A binder for this site on endolysin faced a chemically mixed surface, where acidic and basic side chains lay beside aromatic rings and exposed loop backbone. Charged groups needed partners to compensate for lost water, while the rings offered nonpolar surface to cover. The starting design was an 80-residue minibinder that met the site mainly through its first two helices.

Target sequence: MSETRALTAWPVELAADFIEQWEGFRETAYLCPAGVLTIGFGHTGPDVKKGQVLTYKEAYNTLIDDLKRCASGLAVWVNVYLTEGQYVALMSLAYNLGVDGVVHKCPKLMRAVNAGNAEEAARQFLDVNKVNGKELPGLTRRRRAEAKLFLGEE

Starting binder: MSDVEFLRSEAERRFDRVERRGEITKNELGTLIVMEREIAALLGRSSVLESIMTVDDDDDPVAEVSEAQFEAMKAAILGR

Folding the sequences together gives this model.
Amino acid sequence: MSETRALTAWPVELAADFIEQWEGFRETAYLCPAGVLTIGFGHTGPDVKKGQVLTYKEAYNTLIDDLKRCASGLAVWVNVYLTEGQYVALMSLAYNLGVDGVVHKCPKLMRAVNAGNAEEAARQFLDVNKVNGKELPGLTRRRRAEAKLFLGEE
Amino acid sequence: MSDVEFLRSEAERRFDRVERRGEITKNELGTLIVMEREIAALLGRSSVLESIMTVDDDDDPVAEVSEAQFEAMKAAILGR
């Protein structure tokens, strides 16, 4: 029997475990393909400086802090209790796109989540596989893994 | 918890997840290589994994890691 909880009741560390699989650790600041200064496990923001270096522990702590903010933002828009897999999948997507990105660019996904329609929500994950209009195979693989989690599949 | 203990604890959780899944991604491999380098520096020894592991820069997210290489990674990181 799968336990469900409010989004904010799940520990963010569960999402971090999955995200570390897909977000490579880069110890030195770099420019992502979109030209945004990035470090750690995909962290961006005004705190990131050219030439900055992070240890694993610093990058992990930054990821945890980012995920706490992500959870707080996403909780405003999620009206249902979630299984662990549903939580992790949504957090991974929201970390990848930003909370505003999920809410405003994935309205069908959000409606399916809030309707408790897990099959439709999982299908909607698969549609979020493009950057600048171009499908990326790595993104498609990540979305499939998230969809499987959402459905309770390993 | 000391930094070495933290790194080893995190690496062990990663090894457990990889073993259950039956494969390791290139991102996970790269992370473990960096973690071993940090452990080696903290213990005052040379890192090992950087010189014997490679990460292909292609579109396949799955790394090709033999069973022997995987066990060598565990030994280097966990000290066992």

All structures and binding outcomes described here were computed, not measured. Each variant was built from and compared with the best design so far, called the parent. Mutated positions always refer to the binder.

## Positions 14 and 21

R to E at position 14 and R to N at position 21, both in helix 1, scored far below the parent. The arginines had formed a salt bridge with target E20 and a hydrogen bond with target Q21, respectively. Neither replacement kept a steady contact, and the pose shifted. Placing a carboxylate near E20 was a plausible cause, although the mutations were not separated.

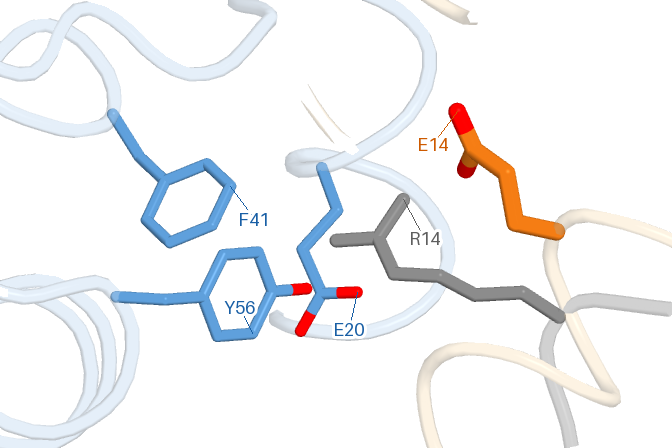
R to E at position 14 beside target E20, F41 and Y56, with the old side chain gray, the new one orange and target residues blue. Dashes in these pictures mark polar contacts in a single prediction; some don't hold up in repeat predictions, and the text doesn't count them.

## Positions 6 and 17

With F to L at position 6 and R to K at position 17, predicted affinity fell sharply. Of target Y56, K57 and Y60, which the phenylalanine had covered, leucine reached only K57. Lysine, further along helix 1, still lay against target D17 but lacked arginine's salt bridges to D17 and E20. Either loss could have mattered.

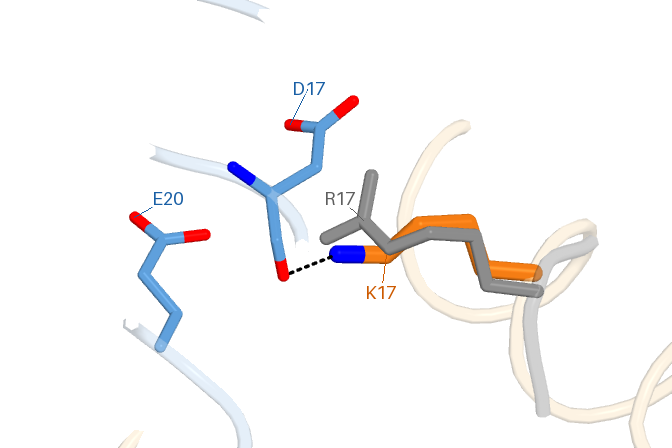
R to K at position 17, with target D17 and E20.

## Positions 27 and 28

N to H at position 27 and E to L at position 28 were together predicted to be very harmful. At the start of helix 2, asparagine had hydrogen-bonded to the backbone of target W22, and glutamate had rested against target Q21. The variant could not be placed reliably on the target, so its contacts offered no explanation.

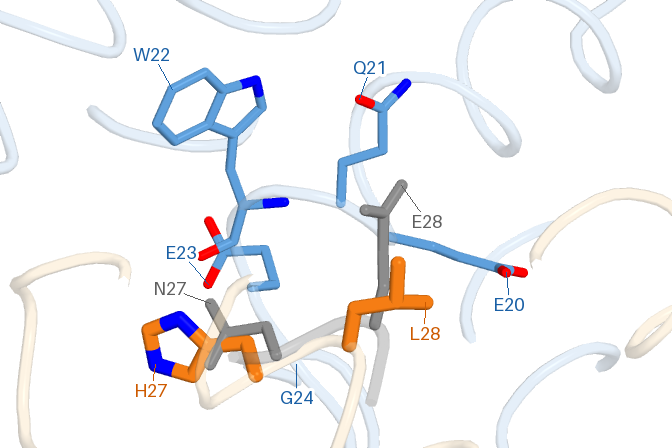
N to H at position 27 and E to L at position 28, with target E20, Q21, W22, E23 and G24.

## Position 3

D to T at position 3 came out behind in the prediction. The aspartate, early in helix 1, had formed a salt bridge with target K57, which the neutral threonine only grazed. Hydrogen bonds from binder R21 and T25 to target Q21 also disappeared, suggesting that the charge pair helped to seat the whole helix.

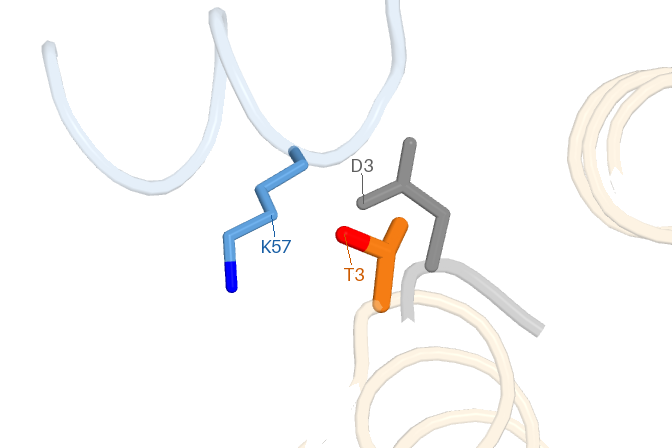
D to T at position 3, with target K57.

## Position 38

After E to A at position 38, the modelled interface deteriorated greatly. This helix 2 glutamate had packed against target T55 and Y56 and hydrogen-bonded to the Y56 backbone, whereas alanine made no lasting contact. Those interactions apparently outweighed any repulsion from nearby target E27.

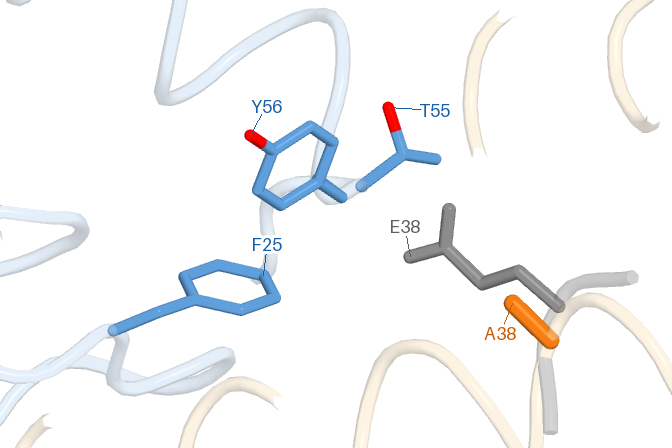
E to A at position 38, with target F25, T55 and Y56.

## Position 7

L to A at position 7 was predicted to be harmless, but brought no gain and was not kept. Shortening this helix 1 side chain removed its contact with target Y56, and binder E10 lost its hydrogen bond to that tyrosine. Both interactions seemed dispensable while other residues surrounded the ring.

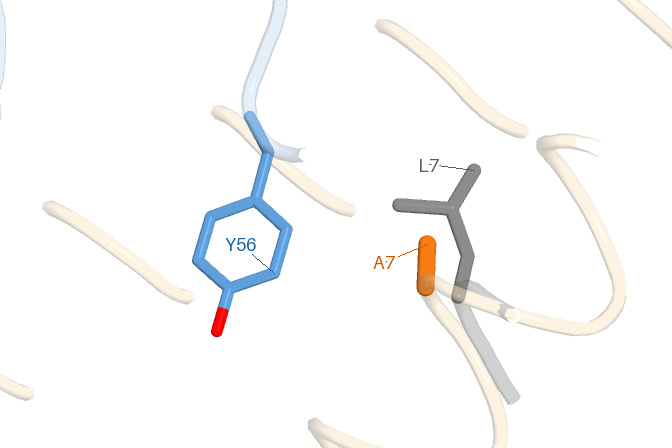
L to A at position 7, with target Y56.

## Position 35

M to F at position 35 scored far below the parent. Both side chains reached target Y56 from helix 2, but in the variant binder E38 no longer packed there, and binder R17 lost contacts. A rigid ring may have disturbed a fit that flexible methionine allowed.

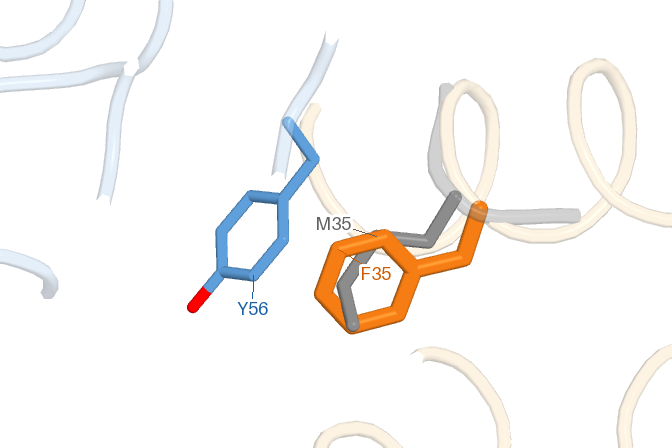
M to F at position 35, with target Y56.

## Positions 35 and 61

M to R at position 35, combined with P to L at position 61, was predicted to be very harmful. Methionine had lain against target Y56, and the loop proline against target R141. No dependable pose emerged. Burying a charge beside the tyrosine could have been costly, but so could freeing the loop from proline's constraint.

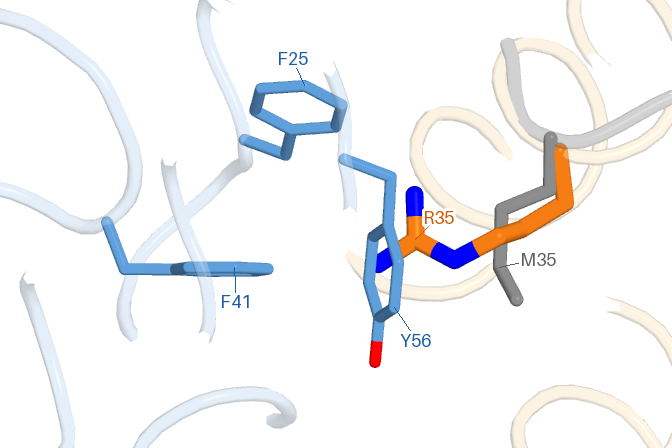
M to R at position 35, with the variant laid onto the parent's pose beside target F25, F41 and Y56.

## Positions 6 and 28

The variant with F to K at position 6 and E to T at position 28 came out far behind in the prediction. Its placement was too uncertain for contacts to be read. Lysine would have replaced an aromatic ring with a positive charge beside target K57, while threonine shortened the side chain that had met target Q21.

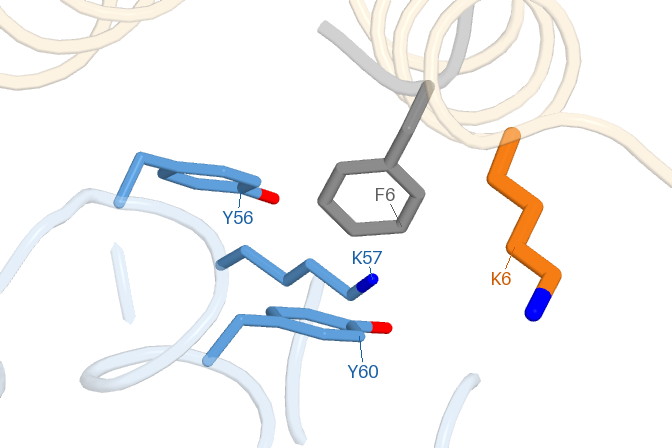
F to K at position 6, with target Y56, K57 and Y60.

## Positions 10 and 38

On combining E to W at position 10 with E to F at position 38, predicted affinity fell steeply. Both glutamates had hydrogen-bonded to target Y56, from different helices. Two bulky rings might have crowded that tyrosine, but the lack of a reliable pose left this conjectural.

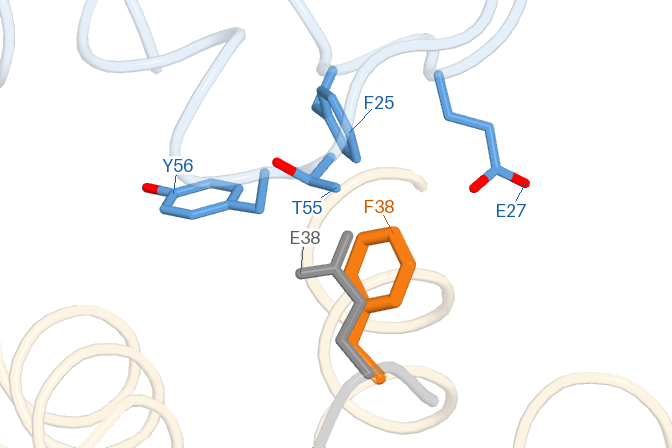
E to F at position 38, with target F25, E27, T55 and Y56.

## Positions 27 and 31

N to S at position 27 and T to L at position 31, both in helix 2, made the modelled interface deteriorate markedly. Serine lost the hydrogen bond to the target W22 backbone and only brushed target G24. Leucine kept threonine's contacts with target F25 and Y56 but missed F41. The original side chains presumably matched the available space better.

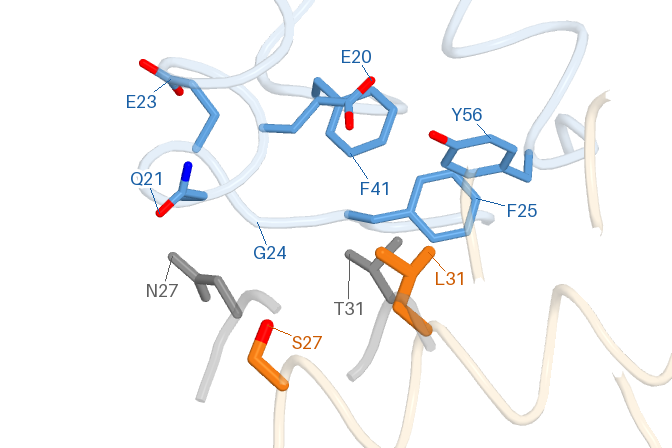
T to L at position 31 and N to S at position 27, with target E20, Q21, E23, G24, F25, F41 and Y56.

## Positions 25 and 31

T to S at position 25 with T to E at position 31 scored far below the parent. In the loop before helix 2, serine failed to keep the hydrogen bond to the target Q21 backbone. Glutamate gained one to the target F25 backbone but left F41 and Y56. A carboxylate was probably ill suited to this aromatic cluster, although its effect was not isolated.

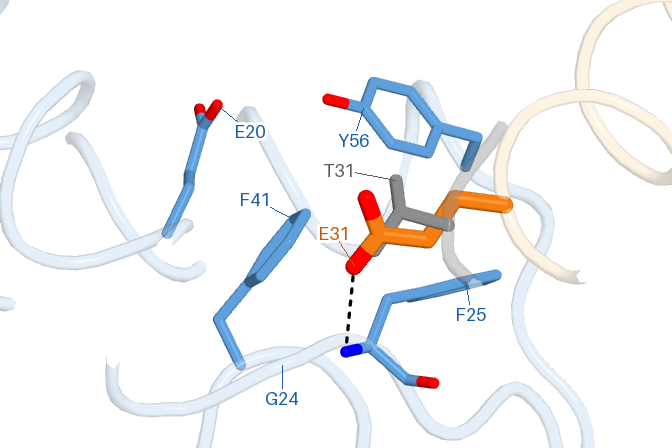
T to E at position 31, with target E20, G24, F25, F41 and Y56.

## Position 6

F to L at position 6, this time alone, lowered predicted affinity sharply. Leucine lost target Y56 and Y60 and scarcely reached K57, whose salt bridge with binder D3 also broke. Hydrophobicity alone was evidently insufficient without the broad face of the ring. This mutation could by itself have explained the result of its earlier pairing with lysine at position 17.

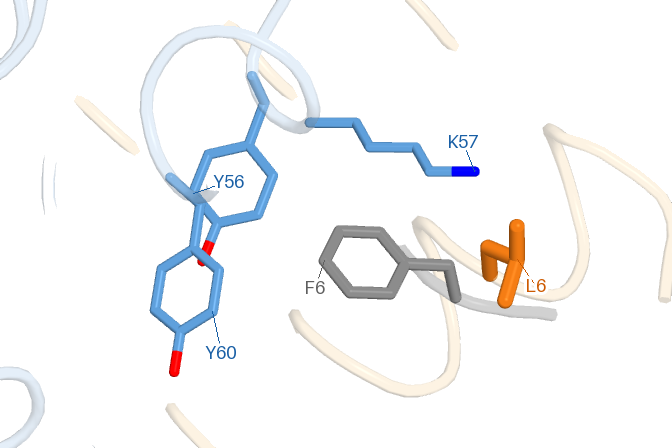
F to L at position 6, with target Y56, K57 and Y60.

## Positions 10 and 37

E to D at position 10 and R to Y at position 37 came out far behind in the prediction. Aspartate preserved both the contacts with target Y56 and the like charge near target E20. Tyrosine, in helix 2, gave up arginine's salt bridge to target E27 and found no steady partner, making it the likelier, though unproven, cause.

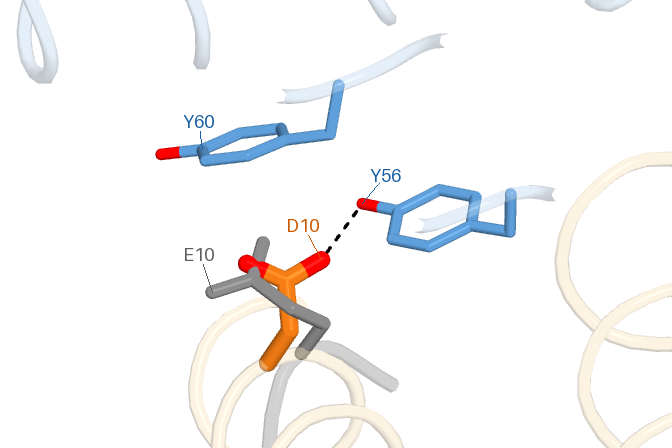
E to D at position 10, with target Y56 and Y60.

## Positions 34 and 61

With V to I at position 34 and P to D at position 61, the modelled interface improved, and this variant became the parent. Isoleucine, one carbon larger, met target F25 and E27 from helix 2 as valine had. Aspartate retained the loop's packing against target R141 and added a salt bridge. That charge pair was the visible gain, but the credit could not be divided.

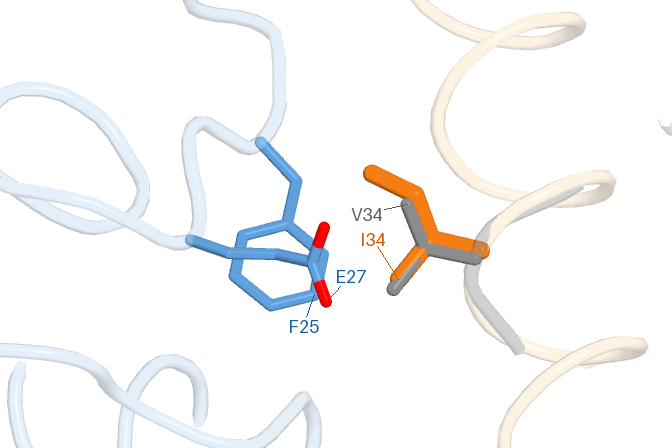
V to I at position 34, with target F25 and E27.

## Position 10

E to H at position 10 was predicted to be helpful and was carried forward. Histidine kept the hydrogen bond and packing with target Y56, extended the packing to Y60, and removed a negative charge from beside target E20. A largely neutral ring probably suited this boundary between acidic and aromatic surface.

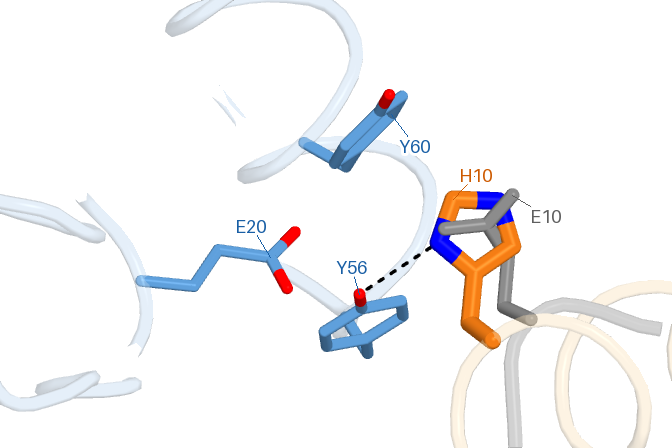
E to H at position 10, with target E20, Y56 and Y60.

## Positions 10 and 34

H to Y at position 10 and I to V at position 34 scored level with the parent, which was retained. Tyrosine covered target Y56 and Y60 without histidine's hydrogen bond, and valine met the same residues as isoleucine. Unless the effects cancelled, neither that bond nor the extra carbon mattered much.

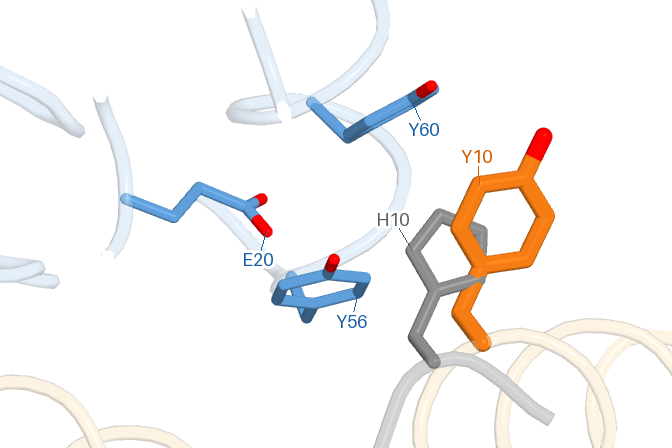
H to Y at position 10, with target E20, Y56 and Y60.

## Positions 55 and 72

After V to I at position 55 and A to I at position 72, predicted affinity rose, and both mutations were kept. Neither the loop position 55 nor position 72 in helix 3 touched the target steadily, before or after. Binder R21 gained packing against target Q21, while binder R17 lost its salt bridge to target E20. These contacts did not explain the gain; better packing within the binder was one possibility.

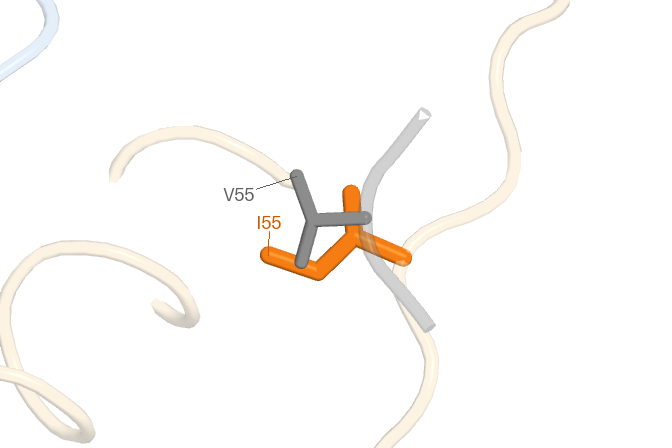
V to I at position 55, with no target residue close enough to be drawn.

## Position 61

D to E at position 61 scored below the parent. Although the charge was unchanged, glutamate lost both the packing and the salt bridge with target R141. The extra methylene probably put the carboxylate out of register.

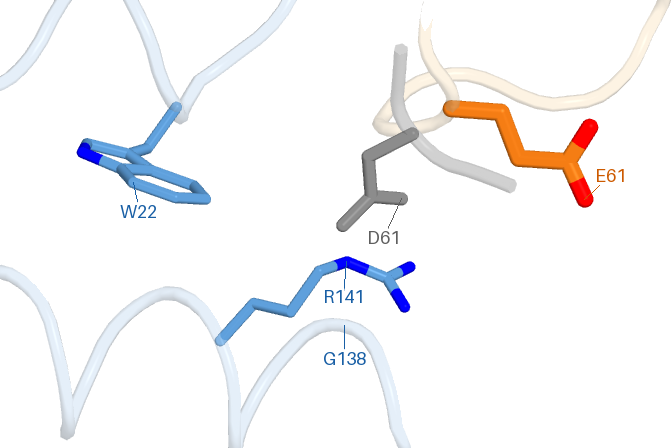
D to E at position 61, with target W22, G138 and R141.

## The resulting design

The best design carried H10, I34, I55, D61 and I72. It scored far above the start, with a confidently predicted interface.

Final binder: MSDVEFLRSHAERRFDRVERRGEITKNELGTLIIMEREIAALLGRSSVLESIMTIDDDDDDVAEVSEAQFEIMKAAILGR

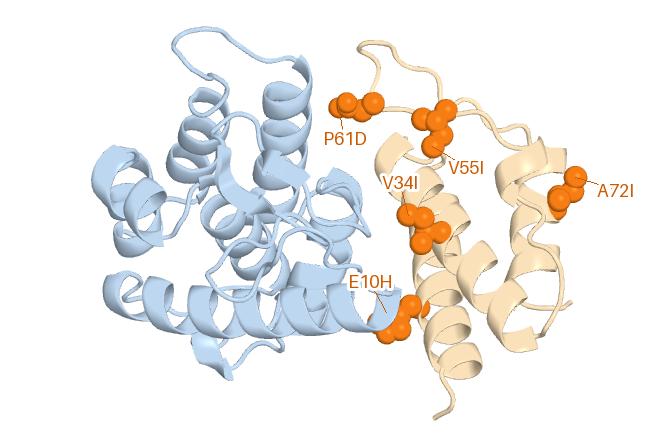
The whole final complex, with the target pale blue, the binder pale orange and side chains that differ from the start shown as orange spheres.

The predictions favored close coverage of the target's aromatic surface around Y56. On the binder, this meant phenylalanine at position 6, a neutral ring such as histidine at 10, flexible methionine at 35, and a glutamate at 38 that reached the target backbone. Position 7 tolerated alanine, and valine or isoleucine appeared adequate at 34.

Around this patch, the predictions favored complementary charges of the right length: aspartate at 3 for target K57, and aspartate at 61 for target R141. Arginines at 14, 17 and 37 facing the target's acids, along with binder R21, T25, N27, E28 and T31, also seemed worth keeping, though they were changed only in double mutants.

The changes they disfavored were loss of the ring at position 6, a rigid ring at 35, truncation at 38, loss of the charge at 3, a longer acid at 61, and probably any carboxylate placed beside target E20.